# Variants of an antibody Fv against the ankyrin repeat protein RF_1087

The binder covered a surface of helices and adjoining loops in the C-terminal half of the sequence shown for RF_1087, a putative ankyrin repeat protein from Rickettsia felis. All structures and binding effects were computed, not measured.

Target sequence: MKRIIKKDQSSVINYINDQKLLHLAIRAGYKNIVEYLLKKGANPNIQNNNGETTLHFAAMNGCVRTIECLIKSGAIIDSFDKFERTPLELAINSGNTDAVKLFLQYEATIGNTLNQYLNILVKN

Starting Fv: VH: QVQLVQSGAEVKKPGSSVKVSCKASGGTQSDIYAHWVRQAPGQGLEWIGRIVTILDTTNYNQKFKGRATITADKSTSTAYMELSSLRSEDTAVYYCARPDEDYGIVFPYWGQGTLVTVSS VL: QIQLTQSPSSLSASVGDRVTITCSASSSSYRFYWYQQKPGKAPKAWIYYVNKLMSGVPSRFSGSGSGTDYTLTISSLQPEDFATYYCQQLYSQQGTFGGGTKVEIK

In silico complex, binder last:
Amino acid sequence: MKRIIKKDQSSVINYINDQKLLHLAIRAGYKNIVEYLLKKGANPNIQNNNGETTLHFAAMNGCVRTIECLIKSGAIIDSFDKFERTPLELAINSGNTDAVKLFLQYEATIGNTLNQYLNILVKN
Amino acid sequence: QVQLVQSGAEVKKPGSSVKVSCKASGGTQSDIYAHWVRQAPGQGLEWIGRIVTILDTTNYNQKFKGRATITADKSTSTAYMELSSLRSEDTAVYYCARPDEDYGIVFPYWGQGTLVTVSS
Amino acid sequence: QIQLTQSPSSLSASVGDRVTITCSASSSSYRFYWYQQKPGKAPKAWIYYVNKLMSGVPSRFSGSGSGTDYTLTISSLQPEDFATYYCQQLYSQQGTFGGGTKVEIK
Repeated sequence: MKRIIKKDQSSVINYINDQKLLHLAIRAGYKNIVEYLLKKGANPNIQNNNGETTLHFAAMNGCVRTIECLIKSGAIIDSFDKFERTPLELAINSGNTDAVKLFLQYEATIGNTLNQYLNILVKN
Repeated sequence: QVQLVQSGAEVKKPGSSVKVSCKASGGTQSDIYAHWVRQAPGQGLEWIGRIVTILDTTNYNQKFKGRATITADKSTSTAYMELSSLRSEDTAVYYCARPDEDYGIVFPYWGQGTLVTVSS
Repeated sequence: QIQLTQSPSSLSASVGDRVTITCSASSSSYRFYWYQQKPGKAPKAWIYYVNKLMSGVPSRFSGSGSGTDYTLTISSLQPEDFATYYCQQLYSQQGTFGGGTKVEIK
């Protein structure tokens, strides 16, 4: 991690959000950095050019620890990207069963077509 | 439209148990989430707990943990709430509530309520 | 456990008045809802996700939130708005209701 010269705390938060450091850390799988950035006030709801939030990427990665940390930090569970996909839909499509179960425990919106997929993934 | 129909009113003695049912019918709603809420006479709404039916996992208001048991029968689209060791403070109208898949966790669907009276 | 402090517990106002009901939460969450309940009836979902009106809710109703403080506002009170209003927050897999605000028309 780069050595940071002491700055006003709002300037550091603006830099974190403007550079989408939370997205980068999640894509790289750096769980401890993700938790650090959220503790420092990183906005978990920043969208990239495809409308994807950090929760969309965490759902595709299937890391339950990261998903729950984002939700507890105020990530919008049912956010839509530009393709009208929710994080739950991405977890299902990626086959991330533990992530699917976690989203259900936080009462993610399911929709009729997702119900068919959920019956396949969690039935046993 | 989804309809939630609850079992009828009950009169119970202190120390006994009650089991209230809630059957969903109509619509295309998934029966994945079910919540229970009660309201004592002249009092506010009190959340009891909920079940995620396909996972068979529950969460309870700590006030009711150890006394409340929420279950579901997916084959009949029926959720149940059982409250044990009843006391006079448990006299209330008990509601089931379920989210709409389009509205997330907002409860647009409520049962008609079941009055449970606990008296000696 | 989530704690919601709703105020006032009751109020009386005239037709046409602006009415504001507040709810203070122990945590910040966009999963914040308002319900309207009339005597002898089940509650009705009224406002969801802090500020979004359910279908059929008159536009004189609005919701807002800042940090842990949330409000329901009726811009011009009507006789049919006599009811008790409840806030609710879903946070950390718990669903807590506020104590309710009874709105009475003078």

The prefixes H: and L: mark the binder's heavy and light chains, and unprefixed residues belong to the target. Numbering is sequential along each chain. Each mutant was built on and compared with the baseline, the best design up to that point.

## H:I32Q/L:S92L/L:G95R

The predicted binding outlook for H:I32Q/L:S92L/L:G95R was positive. In CDR-L3, L:Arg95 formed a salt bridge with Glu107 where glycine had made no lasting contact, and L:Leu92 lay against Ile71, Lys72 and Tyr106 where serine had only grazed Tyr106. In CDR-H1, H:Gln32 kept isoleucine's contact with Ile110 and added a hydrogen bond to Asn115. Charge pairing, nonpolar burial and hydrogen bonding may each have contributed. This mutant became the baseline.

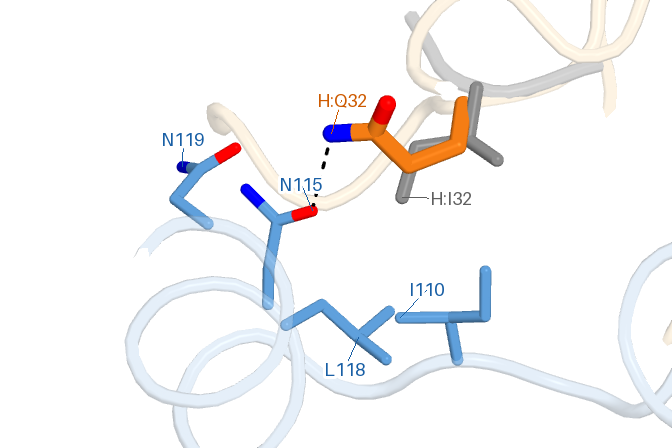
H:I32Q is shown with the old side chain in gray, the new one in orange, and target residues Ile110, Asn115, Leu118 and Asn119 in blue. Throughout, dashed lines are the polar contacts of just the one model drawn; the text follows the consensus of the predictions, so the two can differ.

## H:S30D/H:Q32P

With H:S30D/H:Q32P, the prediction was that the target would probably be held more weakly. H:Asp30 hydrogen-bonded to Asn119, whereas serine had scarcely reached the target. H:Pro32 stayed against Ile110 but lacked an amide for Asn115, and H:Ile54 in CDR-H2 lost contact with Leu118 and Asn119. These losses may have outweighed the new bonds, and the baseline was retained.

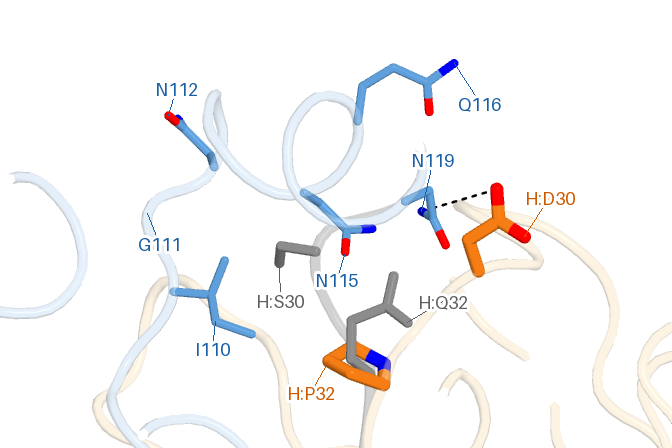
H:S30D/H:Q32P is shown with Ile110, Asn112, Asn115 and Asn119.

## H:E101L/H:I105E/L:R31I

The modelled complex bearing H:E101L/H:I105E/L:R31I was far looser than the baseline complex. Previously, H:Glu101 and H:Ile105 in CDR-H3 had rested on Gly111 and Glu107, respectively, while L:Arg31 in CDR-L1 had hydrogen-bonded to the backbone of Tyr106 and Glu107. The mutant could not be placed reliably and was dropped. Plausible causes were repulsion between H:Glu105 and Glu107 and the loss of arginine's hydrogen-bond donors.

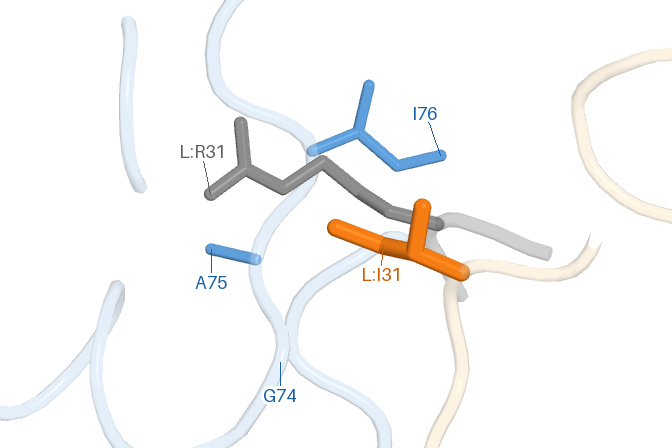
L:R31I is shown with Gly74, Ala75 and Ile76, with the old binder laid onto the new pose.

## H:Y33G/H:E101T

With H:Y33G/H:E101T, the modelled binder appeared to bind less tightly. H:Tyr33 had contacted Leu104, Glu107 and Ile110 and hydrogen-bonded to the backbone of Leu104 and Ala108. Glycine replaced none of this, and the salt bridge from H:Arg50 to Glu107 also disappeared. Since H:Thr101 kept the Gly111 contact and bonded to Asn112, removal of the tyrosine was the likelier cause. Neither change was kept.

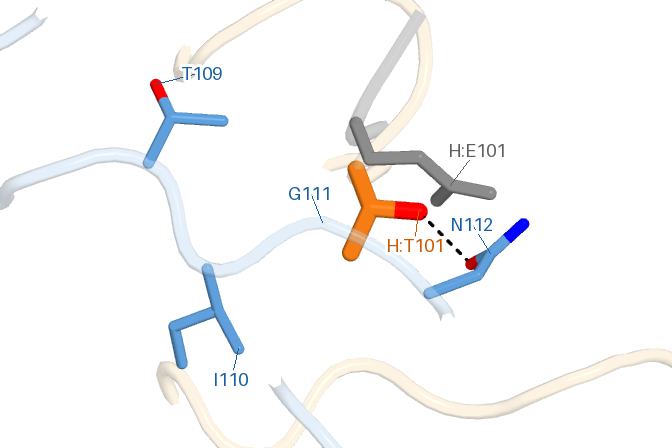
H:E101T is shown beside Thr109, Ile110, Gly111 and Asn112.

## H:E101Y/L:Q93M

The computed verdict on H:E101Y/L:Q93M was an improved binder. H:Tyr101 leaned on Ile110 instead of Gly111, while L:Met93 covered Gln105 and Tyr106 as glutamine had. Both changes offered more nonpolar surface to a hydrophobic neighbour, which may explain the gain, although their effects were not separated. The pair entered the baseline.

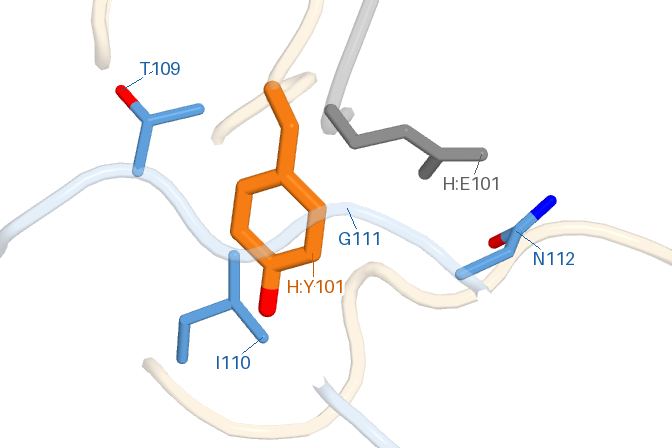
H:E101Y is shown beside the target segment from Thr109 to Asn112.

## H:I105S/L:M54L/L:M93Q

The predicted outlook for H:I105S/L:M54L/L:M93Q was roughly neutral. H:Ser105 exchanged isoleucine's packing against Glu107 for a hydrogen bond to that residue's backbone. L:Gln93 retained methionine's partners, and neither L:Met54 nor L:Leu54 in CDR-L2 engaged the target consistently. The small hydroxyl side chain may have made up for lost nonpolar contact. The baseline stood.

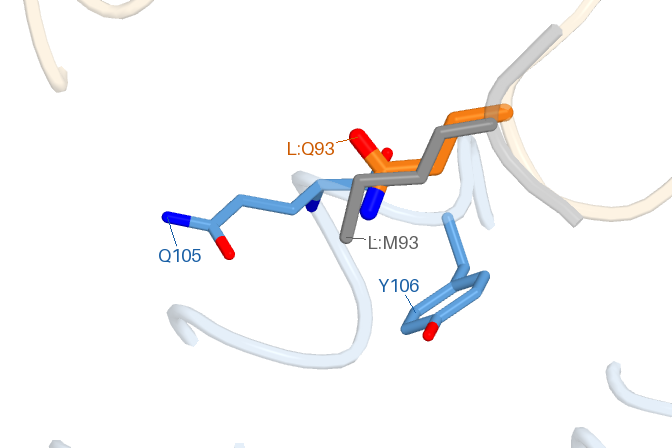
L:M93Q is shown with Gln105 and Tyr106.

## H:I105Q/L:M93Q

Were H:I105Q/L:M93Q adopted, the target was expected to be held about equally tightly. H:Gln105 preserved isoleucine's contact with Glu107 and added a hydrogen bond to Thr109, while L:Gln93 again met the target's Gln105 and Tyr106. A gain from the new bond could have cancelled a cost of removing methionine. The mutant was not carried forward.

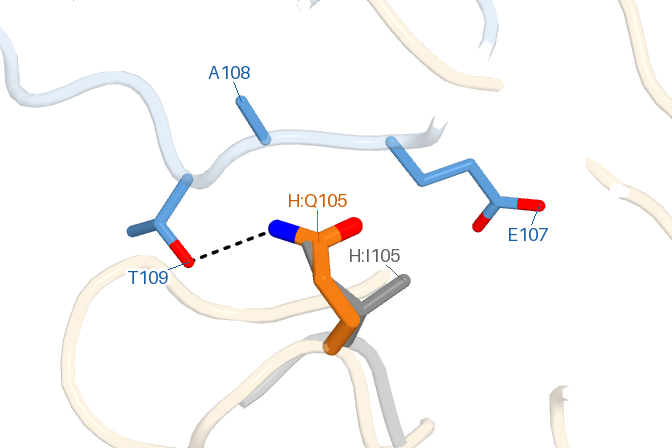
H:I105Q is shown with Glu107, Ala108 and Thr109.

## H:Y101E/H:I105Q

The complex bearing H:Y101E/H:I105Q was predicted to be slightly tighter. H:Gln105 again reached Thr109, this time with L:Met93 in place. The restored H:Glu101 gave up tyrosine's contact with Ile110, returned to Gly111 and hydrogen-bonded to the backbone of Asn112. Polar side chains thus seemed to suit this stretch, and tyrosine was dispensable in this combination. The mutant became the baseline.

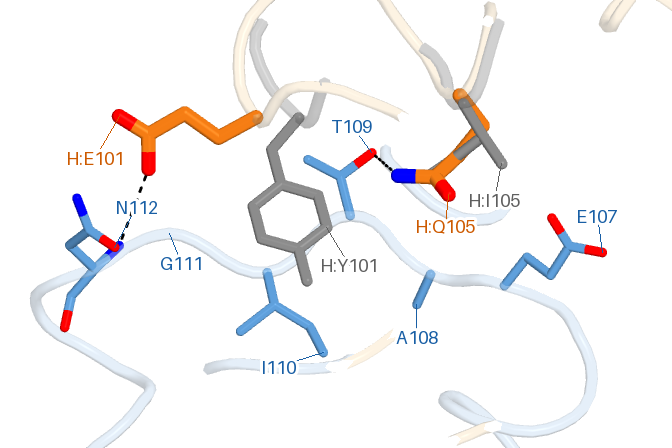
H:Y101E/H:I105Q is shown along the target segment from Glu107 to Asn112.

## H:Q29S/H:Q105S

With H:Q29S/H:Q105S, the modelled binder appeared to bind about as tightly as before. H:Ser29 bonded to Asn115 through its own backbone, where glutamine had only brushed the surface. The shorter H:Ser105 lost the Thr109 bond but gained one to the Glu107 backbone, apparently an even exchange overall. Neither change was adopted.

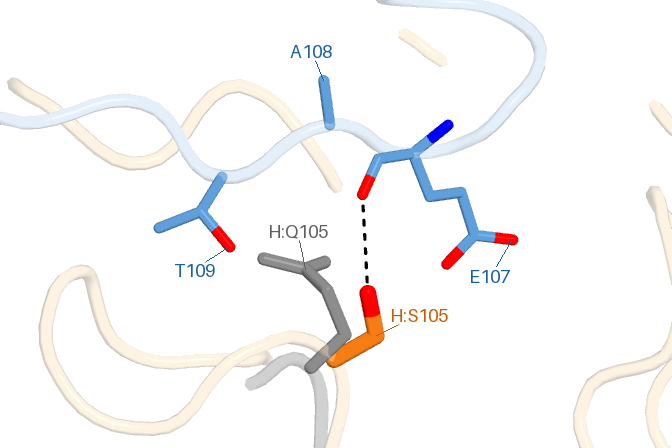
H:Q105S is shown with Glu107, Ala108 and Thr109.

## H:T28Q/L:R95Y

The computed verdict on H:T28Q/L:R95Y was a severely impaired binder. In CDR-H1, H:Gln28 kept threonine's hydrogen bond to Asn112, but neutral L:Tyr95 offered Glu107 only a hydrogen bond in place of a salt bridge. The binder shifted, and H:Gln32 and H:Tyr33 lost their respective bonds to Asn115 and Leu104. Loss of the positive charge was the more plausible cause, though it was not tested alone. The baseline was retained.

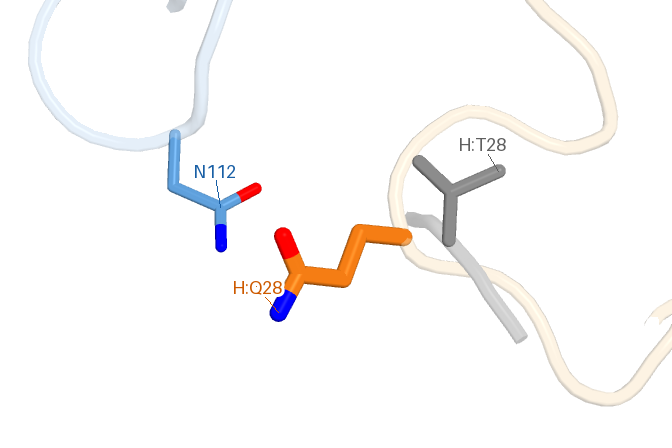
H:T28Q is shown with Asn112, with the old binder laid onto the new pose.

## H:Q32F/L:Y30A

The predicted outlook for H:Q32F/L:Y30A was about neutral. H:Phe32 gave up the Asn115 hydrogen bond but spread its ring across Ile110, Asn115, Leu118 and Asn119. In CDR-L1, L:Ala30 lost tyrosine's contact with Ile76 and its bond to the Ile77 backbone. Broader packing on one side may have balanced the loss on the other, and the baseline stood.

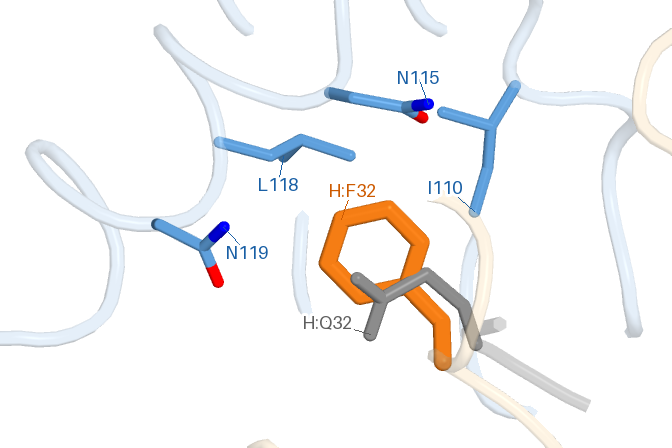
H:Q32F is shown with Ile110, Asn115, Leu118 and Asn119.

## H:E101L/H:Q105F

Were H:E101L/H:Q105F adopted, the target was expected to be held more weakly. H:Leu101 settled on Ile110 and H:Phe105 lay along Glu107, Ala108 and Thr109, at the expense of the hydrogen bonds to Asn112 and Thr109. Earlier baselines had accommodated H:Tyr101 and H:Ile105 without those bonds, so side-chain shape may have mattered alongside polarity. The pair was discarded.

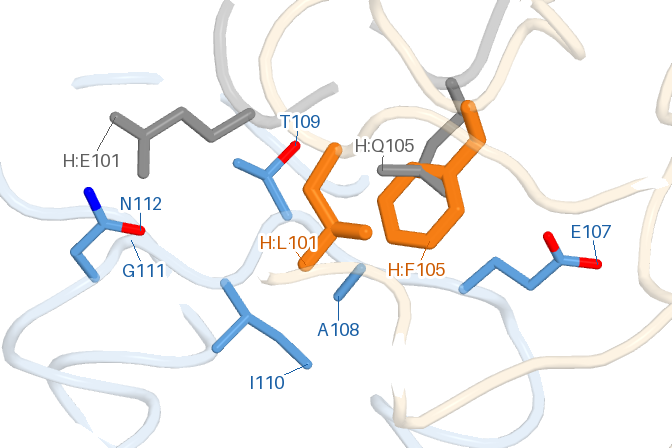
H:E101L/H:Q105F is shown along the target segment from Glu107 to Asn112.

## H:I54W/L:Y30V

The modelled complex bearing H:I54W/L:Y30V was looser. H:Trp54 kept isoleucine's contacts with Leu118, Asn119 and Val122 and added Lys123. L:Val30 only skimmed Ile76 and lost the Ile77 bond. Removing L:Tyr30 had been tolerated alongside H:Q32F, so the bulky tryptophan may have fitted poorly or simply failed to compensate. Neither change was kept.

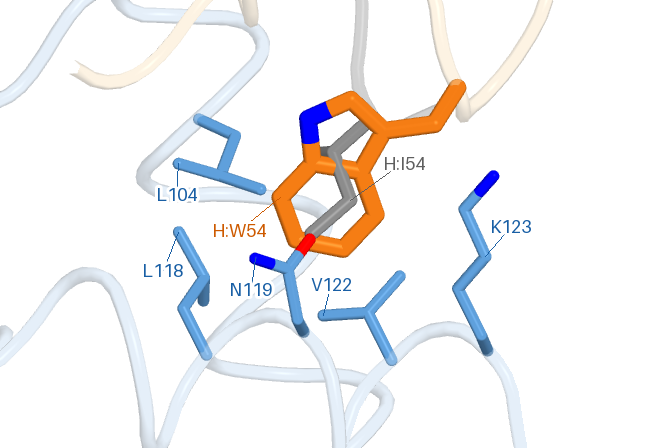
H:I54W is shown with Leu104, Leu118, Asn119, Val122 and Lys123.

## H:Q32P/H:E101D/H:Q105S

With H:Q32P/H:E101D/H:Q105S, predicted binding appeared about as tight as the baseline's. H:Pro32 and H:Asp101 stayed on Ile110 and Gly111 but lost the bonds to Asn115 and Asn112. New bonds from H:Ser105 to the Glu107 backbone and from H:Ser30 to Asn115 may have compensated. Proline was therefore tolerable in this setting, but the baseline was unchanged.

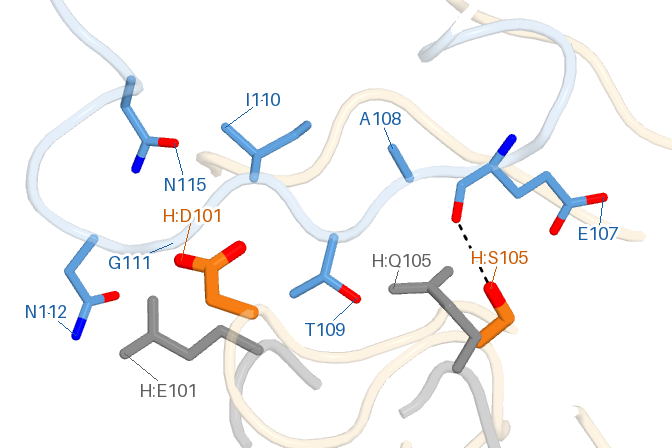
H:E101D/H:Q105S is shown with Glu107, Thr109, Gly111 and Asn112.

## H:Y33Q/H:R50S/H:T57Y

The computed verdict on H:Y33Q/H:R50S/H:T57Y was a greatly impaired binder. H:Tyr33 had bonded to the backbone of Leu104 and Ala108, and H:Arg50 had paired with Glu107 and bonded to the backbone of target Gln105. H:Thr57 had been marginal. No dependable binding mode emerged, so blaming the loss of the ring and the charge remained an inference. The mutant was dropped.

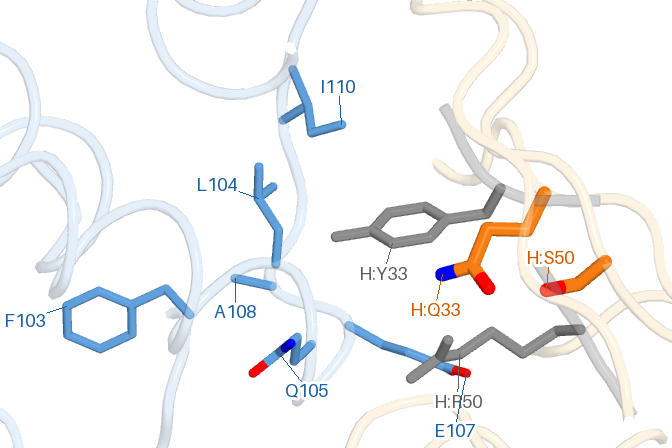
H:Y33Q/H:R50S is shown with Leu104, Gln105, Glu107, Ala108 and Ile110.

## H:Q29F/L:M93R

The predicted outlook for H:Q29F/L:M93R was essentially neutral. H:Phe29 found no stable partner at an already peripheral position. L:Arg93 kept methionine's contact with Tyr106, hydrogen-bonded to Gln105 and formed a salt bridge with Glu68. Hydrogen bonds lost by H:Thr28, H:Gln32 and H:Tyr33 may have offset these additions. The baseline stood.

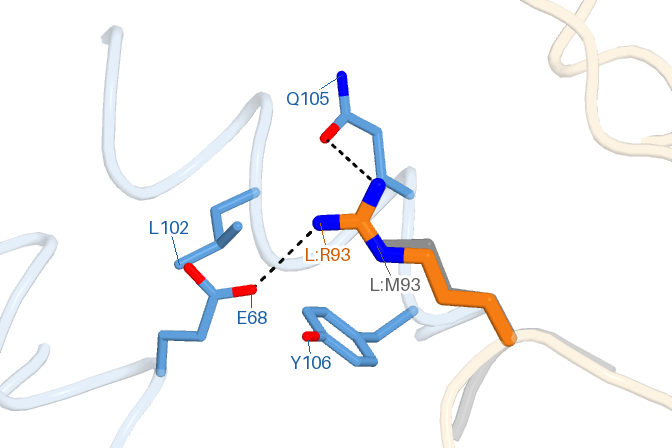
L:M93R is shown with Glu68, Leu102, Gln105 and Tyr106.

## H:Q32P/H:E101N/H:Q105S

With H:Q32P/H:E101N/H:Q105S in place, the target was expected to be held about as firmly as before. H:Asn101 touched Gly111 and bonded to Asn112, filling glutamate's role without its charge. H:Pro32 again kept Ile110 but lost Asn115, and H:Ser105 traded Thr109 for the Glu107 backbone. The similar result with aspartate suggested that charge mattered little at H:101. The changes were not adopted.

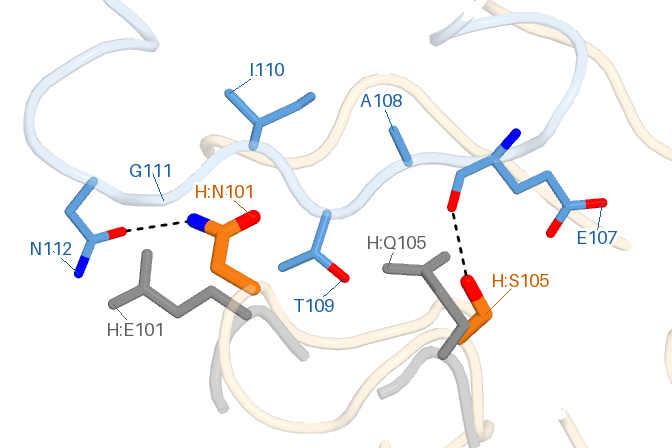
H:E101N/H:Q105S is shown along the target segment from Glu107 to Asn112.

## H:I32Q/H:I105Q/L:S92L/L:Q93M/L:G95R

The best design overall was the baseline established by H:Y101E/H:I105Q, which differed from the start by H:I32Q/H:I105Q/L:S92L/L:Q93M/L:G95R. It was predicted to bind far better than the starting Fv, and its interface was modelled with confidence.

Final Fv: VH: QVQLVQSGAEVKKPGSSVKVSCKASGGTQSDQYAHWVRQAPGQGLEWIGRIVTILDTTNYNQKFKGRATITADKSTSTAYMELSSLRSEDTAVYYCARPDEDYGQVFPYWGQGTLVTVSS VL: QIQLTQSPSSLSASVGDRVTITCSASSSSYRFYWYQQKPGKAPKAWIYYVNKLMSGVPSRFSGSGSGTDYTLTISSLQPEDFATYYCQQLYLMQRTFGGGTKVEIK

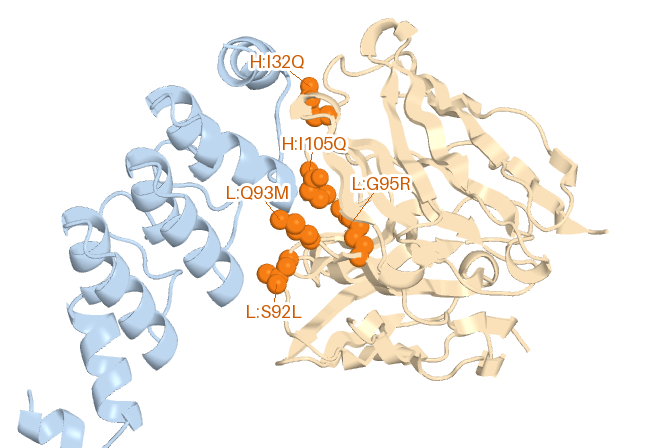
The whole final complex is shown with the target in pale blue, the binder in pale orange, and the side chains that differ from the start as orange spheres.

The predictions favored a binder organized around Glu107 and the neighbouring backbone. H:Arg50 and L:Arg95 supplied positive charge for the carboxylate, H:Tyr33 provided a ring and hydrogen bonds to the target backbone, and L:Arg31 added further bonds to it. Every mutant that replaced one of these fared worse, although always alongside other changes.

Around this core, the predictions favored aliphatic side chains: L:Leu92 and L:Met93 near Tyr106, and H:Val52, H:Ile54 and H:Leu55 on the helical surface bearing Leu104 and Val122. Hydrogen-bonding residues suited the stretch from Thr109 to Asn115, with glutamine at H:32 and H:105 and glutamate at H:101. These positions allowed latitude in combination, including proline or phenylalanine at H:32, serine at H:105, and tyrosine, aspartate or asparagine at H:101.

With less certainty, the predictions argued against leucine at H:101, glutamate or phenylalanine at H:105, and tryptophan at H:54. Above all, they disfavored stripping the arginines or H:Tyr33 from around Glu107.